# Fitting a minibinder to RsfS

How can one small protein satisfy both acidic side chains, which favor water or a positive partner, and oily ones, which favor burial? This site on the bacterial ribosomal silencing factor RsfS presents both, with aspartate-bearing loops beside strands and helices that display aliphatic and aromatic groups. The binder has 65 residues and meets the site with two helices.

Every structure and binding outcome here is a computed prediction, with nothing measured at the bench.

Target sequence: MSKDLPQELAPFFDALGQRKARGLVGLDVRGISSVADFMVICSGLSNRQAAAMAEHVERHMKKRKQKALGVEGKTEGQWVLLDYDDVIVHIFHDAARDFYDLEGLWADAKRYYPKGRPEEQEGEDE

Starting binder: VNKRAGRSPAQREEDRREAKALLYKVHGDLSELYRAPLNGETPLSEAESKQIIKDTHLDWREAKA

Predicted starting complex, target first:
């Protein structure tokens, strides 16, 4: 039985999946960083799409009565940071993702993916 | 003034606040690399920019202790 997606990541994966986020991954940084428990990293095909994805996450989380503690870079859409306290979301313009290489900094973190295992999806439905 | 075997909830909150302050600074500094050419300045080369990003990431990672 594989480990299911952490509940802390689920609303962000849902929101970003609804907007076709590219390369969506969750990183468990507990014990390797004080900044958060998890990071969510993804990209959009354009600066405008990255900004729109961030706005969608904000609307999605507002319905869950959660407001970001900080939002940086949303106007430019190159690297958008959404601080949801224990979870920090990074939305990159796709071309900028490799340039900043934030994922390399946390190469040792456990990773979670939204479209992973059919058995995980089947378990959730059943 | 005390014998702390571990971190209190207040200490953990302060650690997170400090780490986030650094993250926001890193975000601002690295995002500025993109914006400098818009002011008519000679842009850094791709290699110079990547070296700055690498050095900033290493500083951030080491400061998180």
């Amino acid at each position: 039985m594989s480990k299911d997606l952490p509940q802390e990541l689920a609303p962000f994966f849902d929101a970003l999946g609804q907007r076709k986020a590219r390369g969506l991954v969750g990183l468990d940084v507990r014990g390797i960083s004080s900044v958060a428990d998890f990071m969510v990293i993804c990209s959009g095909l354009s600066n405008r799409q990255a900004a729109a994805m961030a706005e969608h996450v904000e609307r999605h989380m507002k319905k869950r009565k959660q407001k970001a503690l900080g939002v940086e870079g949303k106007t430019e859409g190159q690297w958008v940071l959404l601080d949801y306290d224990d979870v920090i979301v990074h939305i990159f313009h796709d071309a900028a993702r490799d340039f900043y290489d934030l994922e390399g900094l946390w190469a040792d973190a456990k990773r979670y993916y939204p479209k992973g295992r059919p058995e995980e999806q089947e378990g959730e439905d059943e | 003034v005390n014998k702390r075997a571990g971190r209190s909830p207040a200490q953990r909150e302060e650690d997170r606040r400090e780490a986030k302050a650094l993250l926001y600074k890193v975000h601002g500094d690295l995002s500025e690399l993109y914006r400098a050419p818009l002011n008519g300045e000679t842009p850094l080369s791709e290699a110079e920019s990547k070296q700055i990003i690498k050095d900033t990431h290493l500083d951030w990672r080491e400061a998180k202790a």

Each mutant is made from the current lead, the best design so far, and compared with it. All swaps are in the binder, and they carry forward only when a mutant becomes the lead.

## Helix 1 and its surroundings

Should arginine 7 to histidine and leucine 23 to phenylalanine be carried forward? No; together they are predicted to undermine binding. Binder Arg7 lies in a loop with no lasting target contact, while Leu23 nestles among target Val35, Leu81 and Ile88. The mutant cannot be placed reliably, so contacts cannot explain the loss.

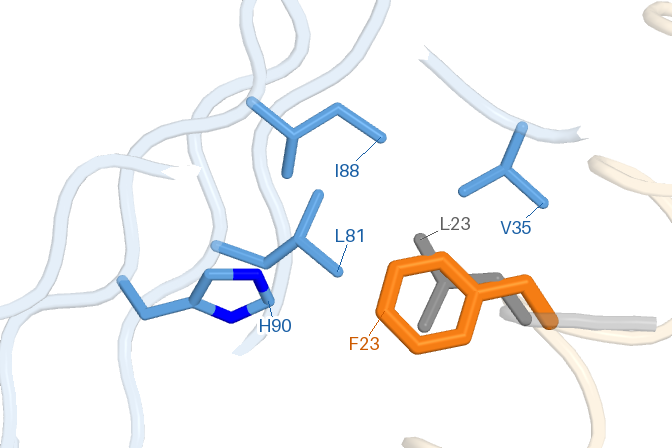
Leucine 23 to phenylalanine, with the old side chain gray, the new one orange, and target Val35, Leu81, Ile88 and His90 blue. Throughout, dashed lines are the polar contacts of just the one model drawn; the discussion ignores those that don't recur across predictions.

Does alanine 21 to arginine make binding tighter or looser? Neither; predicted binding is about the same. This helix 1 position has no steady target partner with either side chain, which probably leaves the added charge little to do.

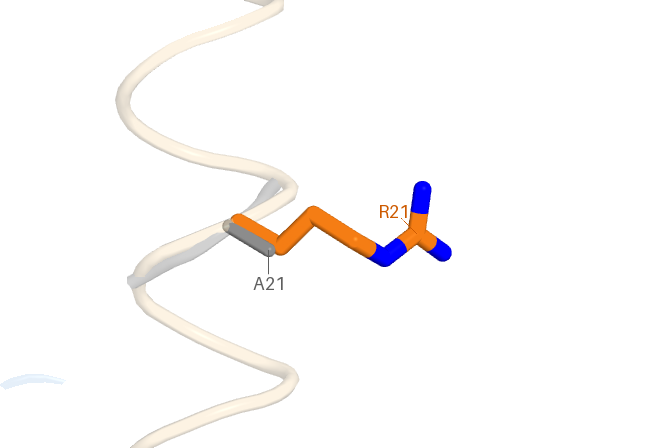
Alanine 21 to arginine, with no target residue near enough to draw.

Is leucine 23 to methionine, with isoleucine 53 to methionine, a favorable change? It is predicted to be neutral. Binder Met23 still meets target Val35, Leu81 and Ile88, and Met53, on helix 2, still meets target Phe99 and Tyr100. Flexible, nonpolar methionine seems an adequate substitute at both places.

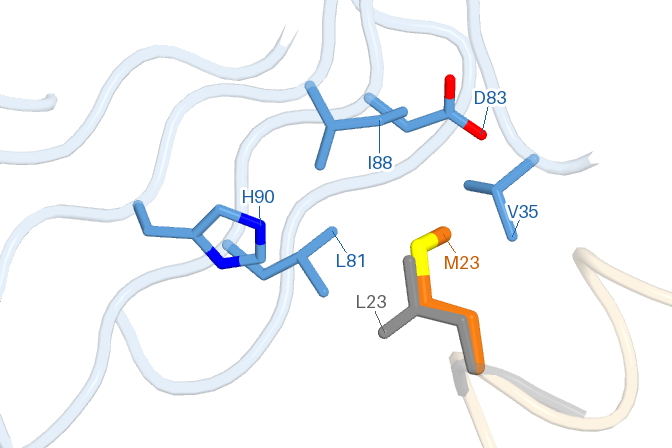
Leucine 23 to methionine, beside target Val35, Leu81 and Ile88.

Would lysine 20 to valine, with tyrosine 34 to histidine, improve on the current lead? No, it is a predicted setback. Binder Lys20 forms salt bridges with target Asp83 and Asp85, and Tyr34 rests against target Gln78. Valine cannot pair with those charges, a plausible cost, but the mutant's placement is uncertain and neither swap is isolated.

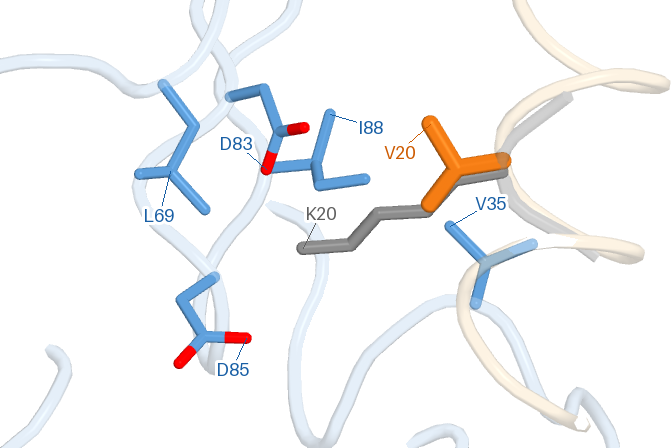
Lysine 20 to valine, near target Val35, Asp83 and Asp85.

## Around target Phe99 and Tyr100

True or false: proline 37 to tyrosine favors binding. True; the predicted gain is large, and this mutant becomes the current lead. Binder Pro37 has no consistent contact, whereas Tyr37 lies against target Phe99. The gain may reflect both aromatic packing and the removal of a proline, which tends to strain a helix.

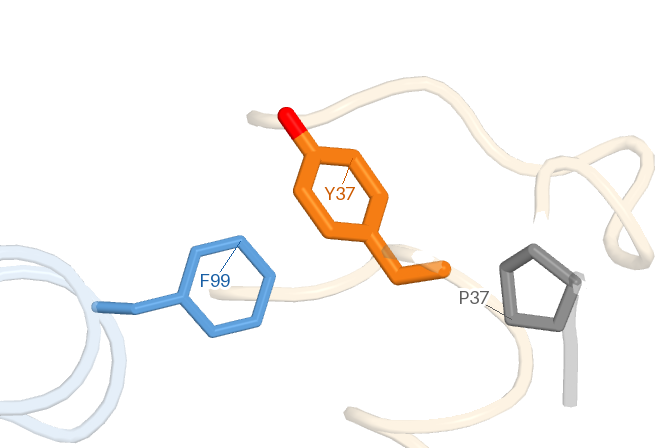
Proline 37 to tyrosine beside target Phe99, with the old binder overlaid on the new pose.

Should serine 49 to valine and histidine 57 to phenylalanine be carried forward? Yes; they are predicted to boost binding, and both join the current lead. On helix 2, binder Val49 keeps serine's contact with target Phe99. Phe57 keeps histidine's contacts with target Tyr100, Leu102 and Leu105 and adds Trp79. Less polar side chains probably suit this oily surface, though neither swap can take sole credit.

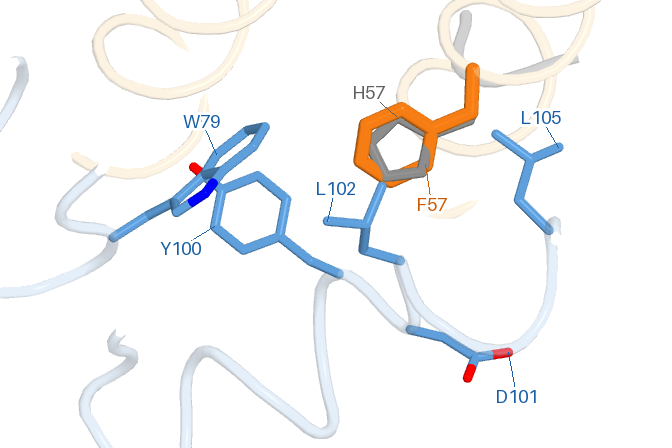
Histidine 57 to phenylalanine, among target Trp79, Tyr100, Leu102 and Leu105.

## The target's acidic residues

Does lysine 20 to tyrosine make binding tighter or looser? Looser, by prediction. Binder Tyr20 still touches target Val35 and Asp83 and hydrogen-bonds to the Asp85 backbone, but both salt bridges disappear. Nearby binder Arg16 also loses its hydrogen bonds to the backbone of target Ser34 and Ala36. A neutral ring seems a poor replacement for a positive charge here.

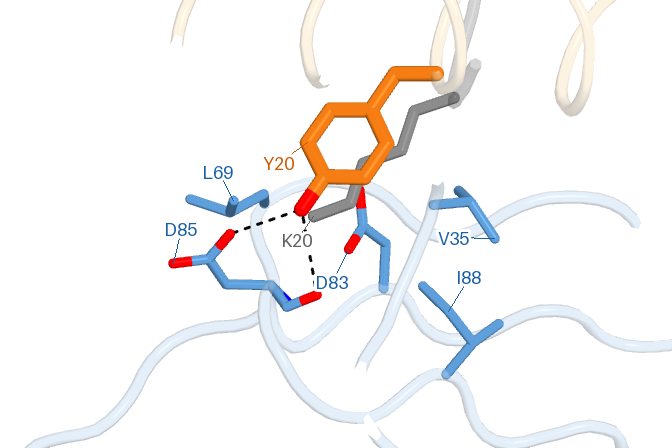
Lysine 20 to tyrosine, near target Val35, Asp83 and Asp85.

Is arginine 35 to threonine a favorable change? It is computed to be neither favorable nor harmful. Binder Arg35, on helix 1, forms a salt bridge with target Glu76, while Thr35 has no regular partner. Some charge pairs apparently add little, perhaps because water serves them almost as well.

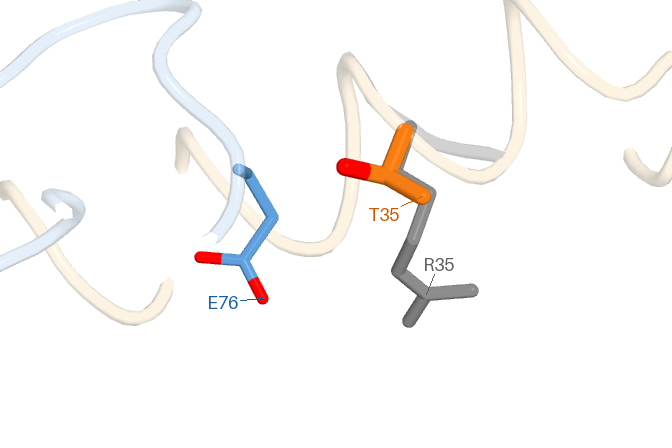
Arginine 35 to threonine, beside target Glu76.

Would lysine 20 to histidine, with phenylalanine 57 to leucine, improve on the current lead? No, predicted binding falls. Binder His20 hydrogen-bonds to target Asp83 and the Val35 backbone but, being mostly uncharged, replaces neither salt bridge. Leu57 keeps target Leu102 and Leu105 while losing Trp79 and Tyr100. This mutant alone cannot separate the two effects.

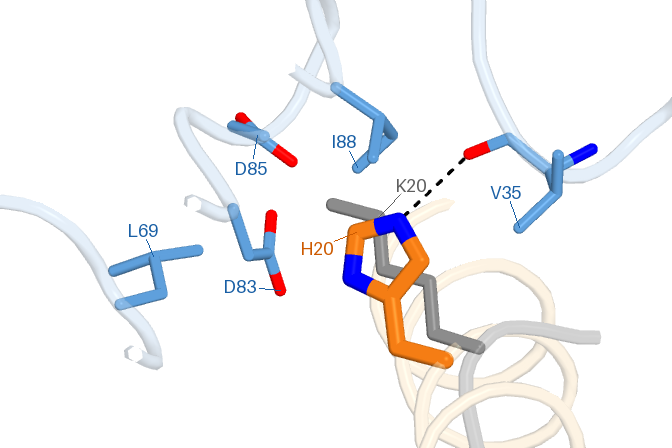
Lysine 20 to histidine, near target Val35, Asp83, Asp85 and Ile88.

True or false: serine 31 to tyrosine, with tyrosine 34 to phenylalanine, favors binding. False; the pair is predicted to disfavor it. Binder Ser31 only grazes target Trp79 and Tyr100, whereas Tyr31 leans on target Glu76 and Gln78, and neighboring binder Leu30 loses touch with Trp79. Phe34 retains tyrosine's contacts with target Gln78, Ala96, Phe99 and Tyr100. Either the added bulk or the missing hydroxyl could be responsible.

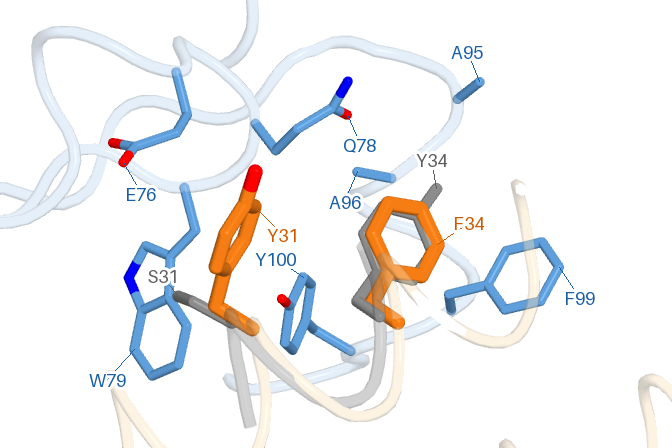
Serine 31 to tyrosine and tyrosine 34 to phenylalanine, near target Glu76, Gln78, Trp79, Phe99 and Tyr100.

## Along both binder helices

Should leucine 38 to threonine and lysine 64 to glycine be carried forward? There is no need; predicted binding is about the same, so the lead stays. Binder Thr38 gives up only a faint contact with target Gln78. Position 64 hydrogen-bonds to target Ser34 through its backbone before and after, which may explain why the lysine side chain is dispensable.

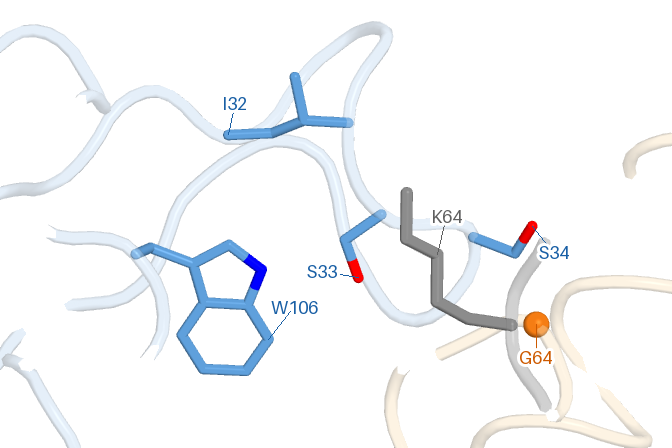
Lysine 64 to glycine, near target Ser33, Ser34 and Trp106.

Does alanine 19 to leucine, with leucine 30 to glycine, make binding tighter or looser? Far looser, according to the prediction. Binder Leu19 touches target Ser34 and Val35, as alanine does. Gly30 keeps a backbone hydrogen bond to target Tyr100 but loses leucine's packing against Trp79 and Tyr100. Glycine may leave a gap beside these rings and also loosen helix 1.

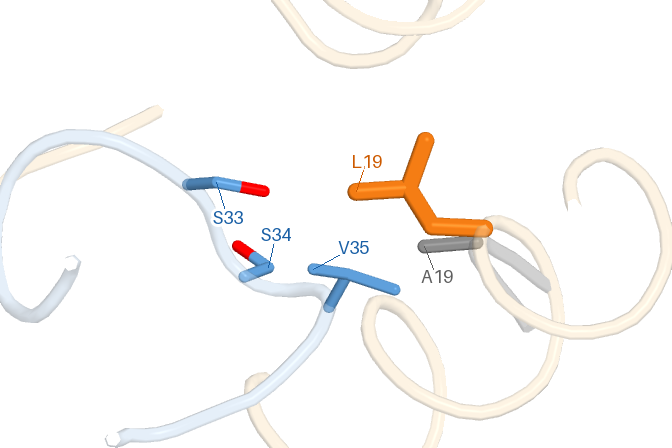
Alanine 19 to leucine, beside target Ser33, Ser34 and Val35.

Is serine 45 to threonine, with phenylalanine 57 to leucine, a favorable change? The prediction is neutral. Binder position 45 sits in a loop and engages the target in neither form. Leu57 again loses target Trp79 and Tyr100 but holds Leu102 and Leu105. A ring therefore seems optional here, which points to histidine 20 as the likelier liability in the earlier Leu57 mutant.

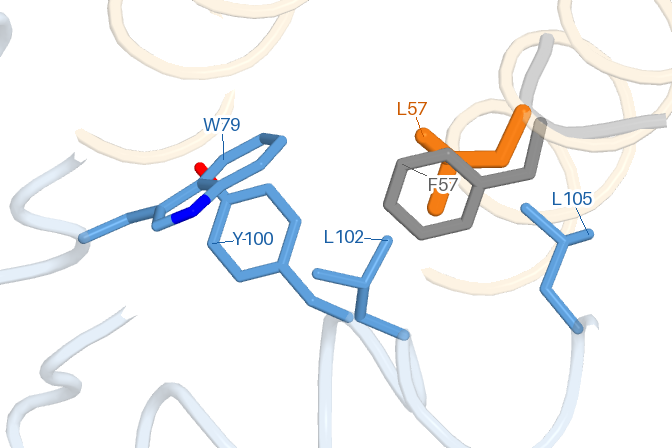
Phenylalanine 57 to leucine, among target Trp79, Tyr100, Leu102 and Leu105.

Would leucine 38 to methionine, with isoleucine 53 to alanine, improve on the current lead? No, the computed result is a setback. Binder Met38 loses only a glancing contact with target Gln78. Ile53 presses against target Phe99 and Tyr100, while Ala53 scarcely reaches Tyr100. That lost nonpolar packing is the likelier cause, though it is not tested alone.

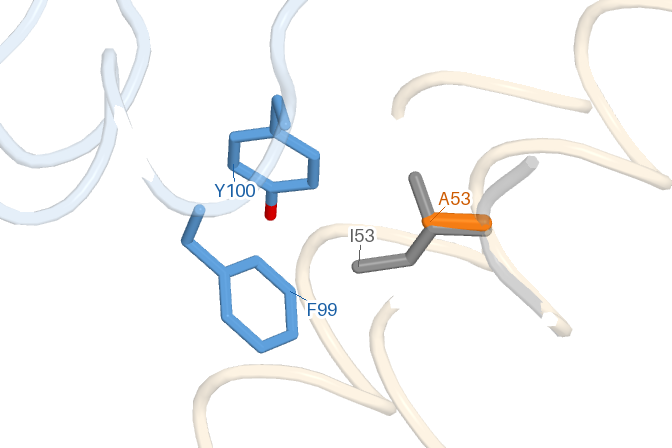
Isoleucine 53 to alanine, beside target Phe99 and Tyr100.

True or false: alanine 19 to leucine, on its own, favors binding. False; predicted binding is essentially unaffected. Either side chain rests against target Ser34 and Val35. Binder Arg16 loses a hydrogen bond to target Ala36, and binder Leu23 parts from target Val35, just as in the Gly30 mutant. That mutant's large drop therefore most likely comes from removing Leu30.

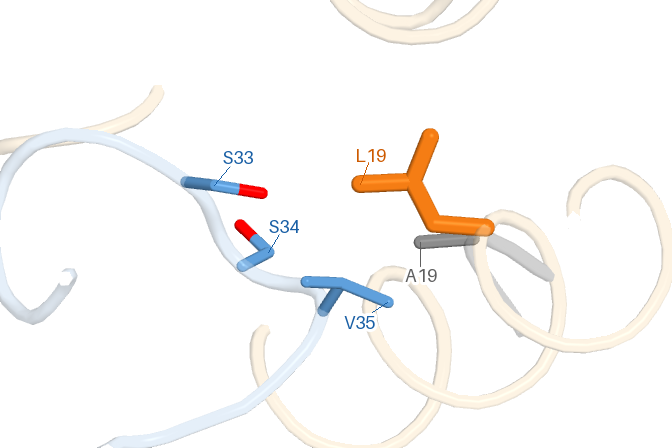
Alanine 19 to leucine as a single swap, beside target Ser33, Ser34 and Val35.

## The target's strands and the end of binder helix 2

Should tyrosine 24 to isoleucine and arginine 61 to valine be carried forward? They are optional; predicted binding hardly moves, and the lead stays. Binder Ile24 keeps target Leu81 and gains Glu72 but loses tyrosine's packing and hydrogen bond with Asp83. Val61 still touches target Leu105, without arginine's hydrogen bond to that backbone or its contact with Trp106. These lost interactions appear replaceable.

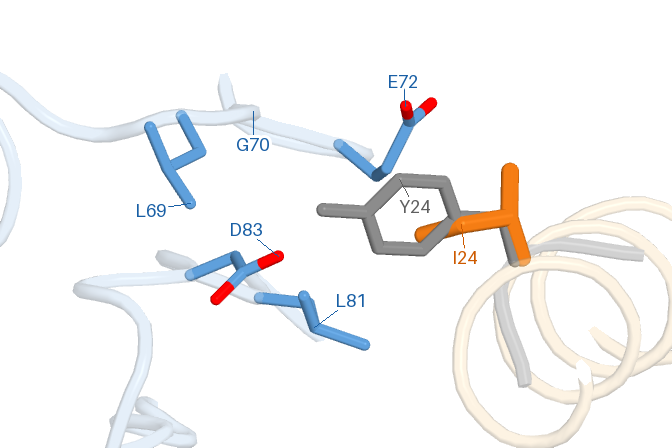
Tyrosine 24 to isoleucine, near target Glu72, Leu81 and Asp83.

Does tryptophan 60 to phenylalanine, with lysine 64 to valine, make binding tighter or looser? Tighter, by prediction, and this mutant becomes the current lead. Binder Phe60 keeps target Val35 and Trp106 but leaves Leu105, while Val64 maintains backbone hydrogen bonding to target Ser34. Binder Leu23 also regains contact with target Ile88. The helices may settle more snugly, but the contacts do not show which swap matters.

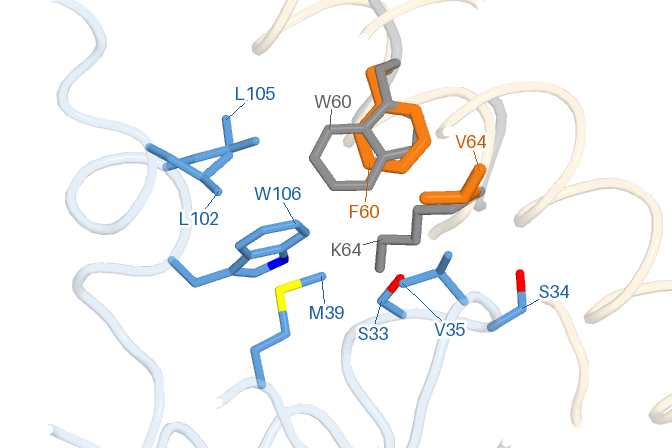
Tryptophan 60 to phenylalanine and lysine 64 to valine, near target Ser34, Val35, Leu105 and Trp106.

Is leucine 23 to phenylalanine, on its own, a favorable change? It is predicted to be neutral, so leucine stays. Binder Phe23 keeps target Val35, Leu81 and Ile88 and also reaches Trp79 and His90, without evident benefit. Since the ring fits here, the earlier loss with Phe23 may reflect the accompanying His7 or the different parent design.

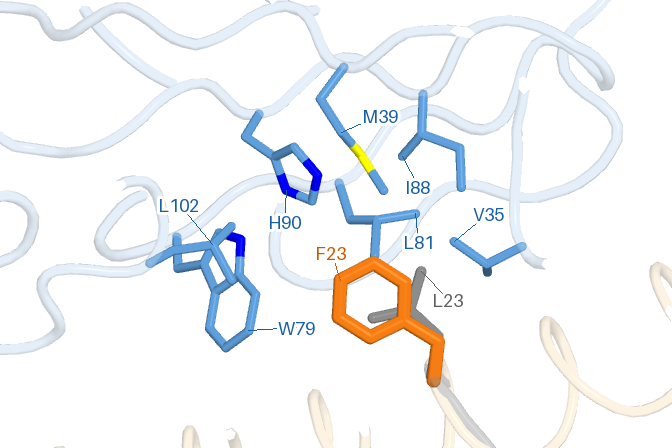
Leucine 23 to phenylalanine, among target Val35, Trp79, Leu81, Ile88 and His90.

## The whole interface

The best design overall carries proline 37 to tyrosine, serine 49 to valine, histidine 57 to phenylalanine, tryptophan 60 to phenylalanine and lysine 64 to valine. It is predicted to bind far better than the start, with a confidently modelled interface.

Final binder: VNKRAGRSPAQREEDRREAKALLYKVHGDLSELYRAYLNGETPLSEAEVKQIIKDTFLDFREAVA

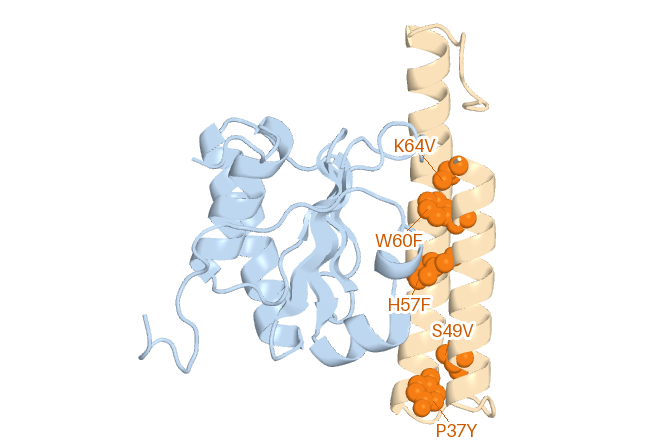
The final complex, with the target pale blue, the binder pale orange, and side chains that differ from the start as orange spheres.

The predictions favor a binder that meets the target's aspartates with positive charge and covers its aromatic surface. Binder Lys20 suits target Asp83 and Asp85. Binder Arg16 pairs with target Asp37 and Asp86, and binder His27 lies against target Trp79, though neither position is varied.

Around target Trp79, Phe99 and Tyr100, the predictions favor leucine at binder position 30, tyrosine at 37, and isoleucine or methionine at 53. Val49 with Phe57, and Phe60 with Val64, are favored as pairs. Position 57 also appears to accept leucine, and position 23 several sizable nonpolar side chains.

They argue against removing the charge at binder position 20, shrinking 30 or 53 to a minimal residue, leaving proline at 37, or combining Tyr31 with Phe34.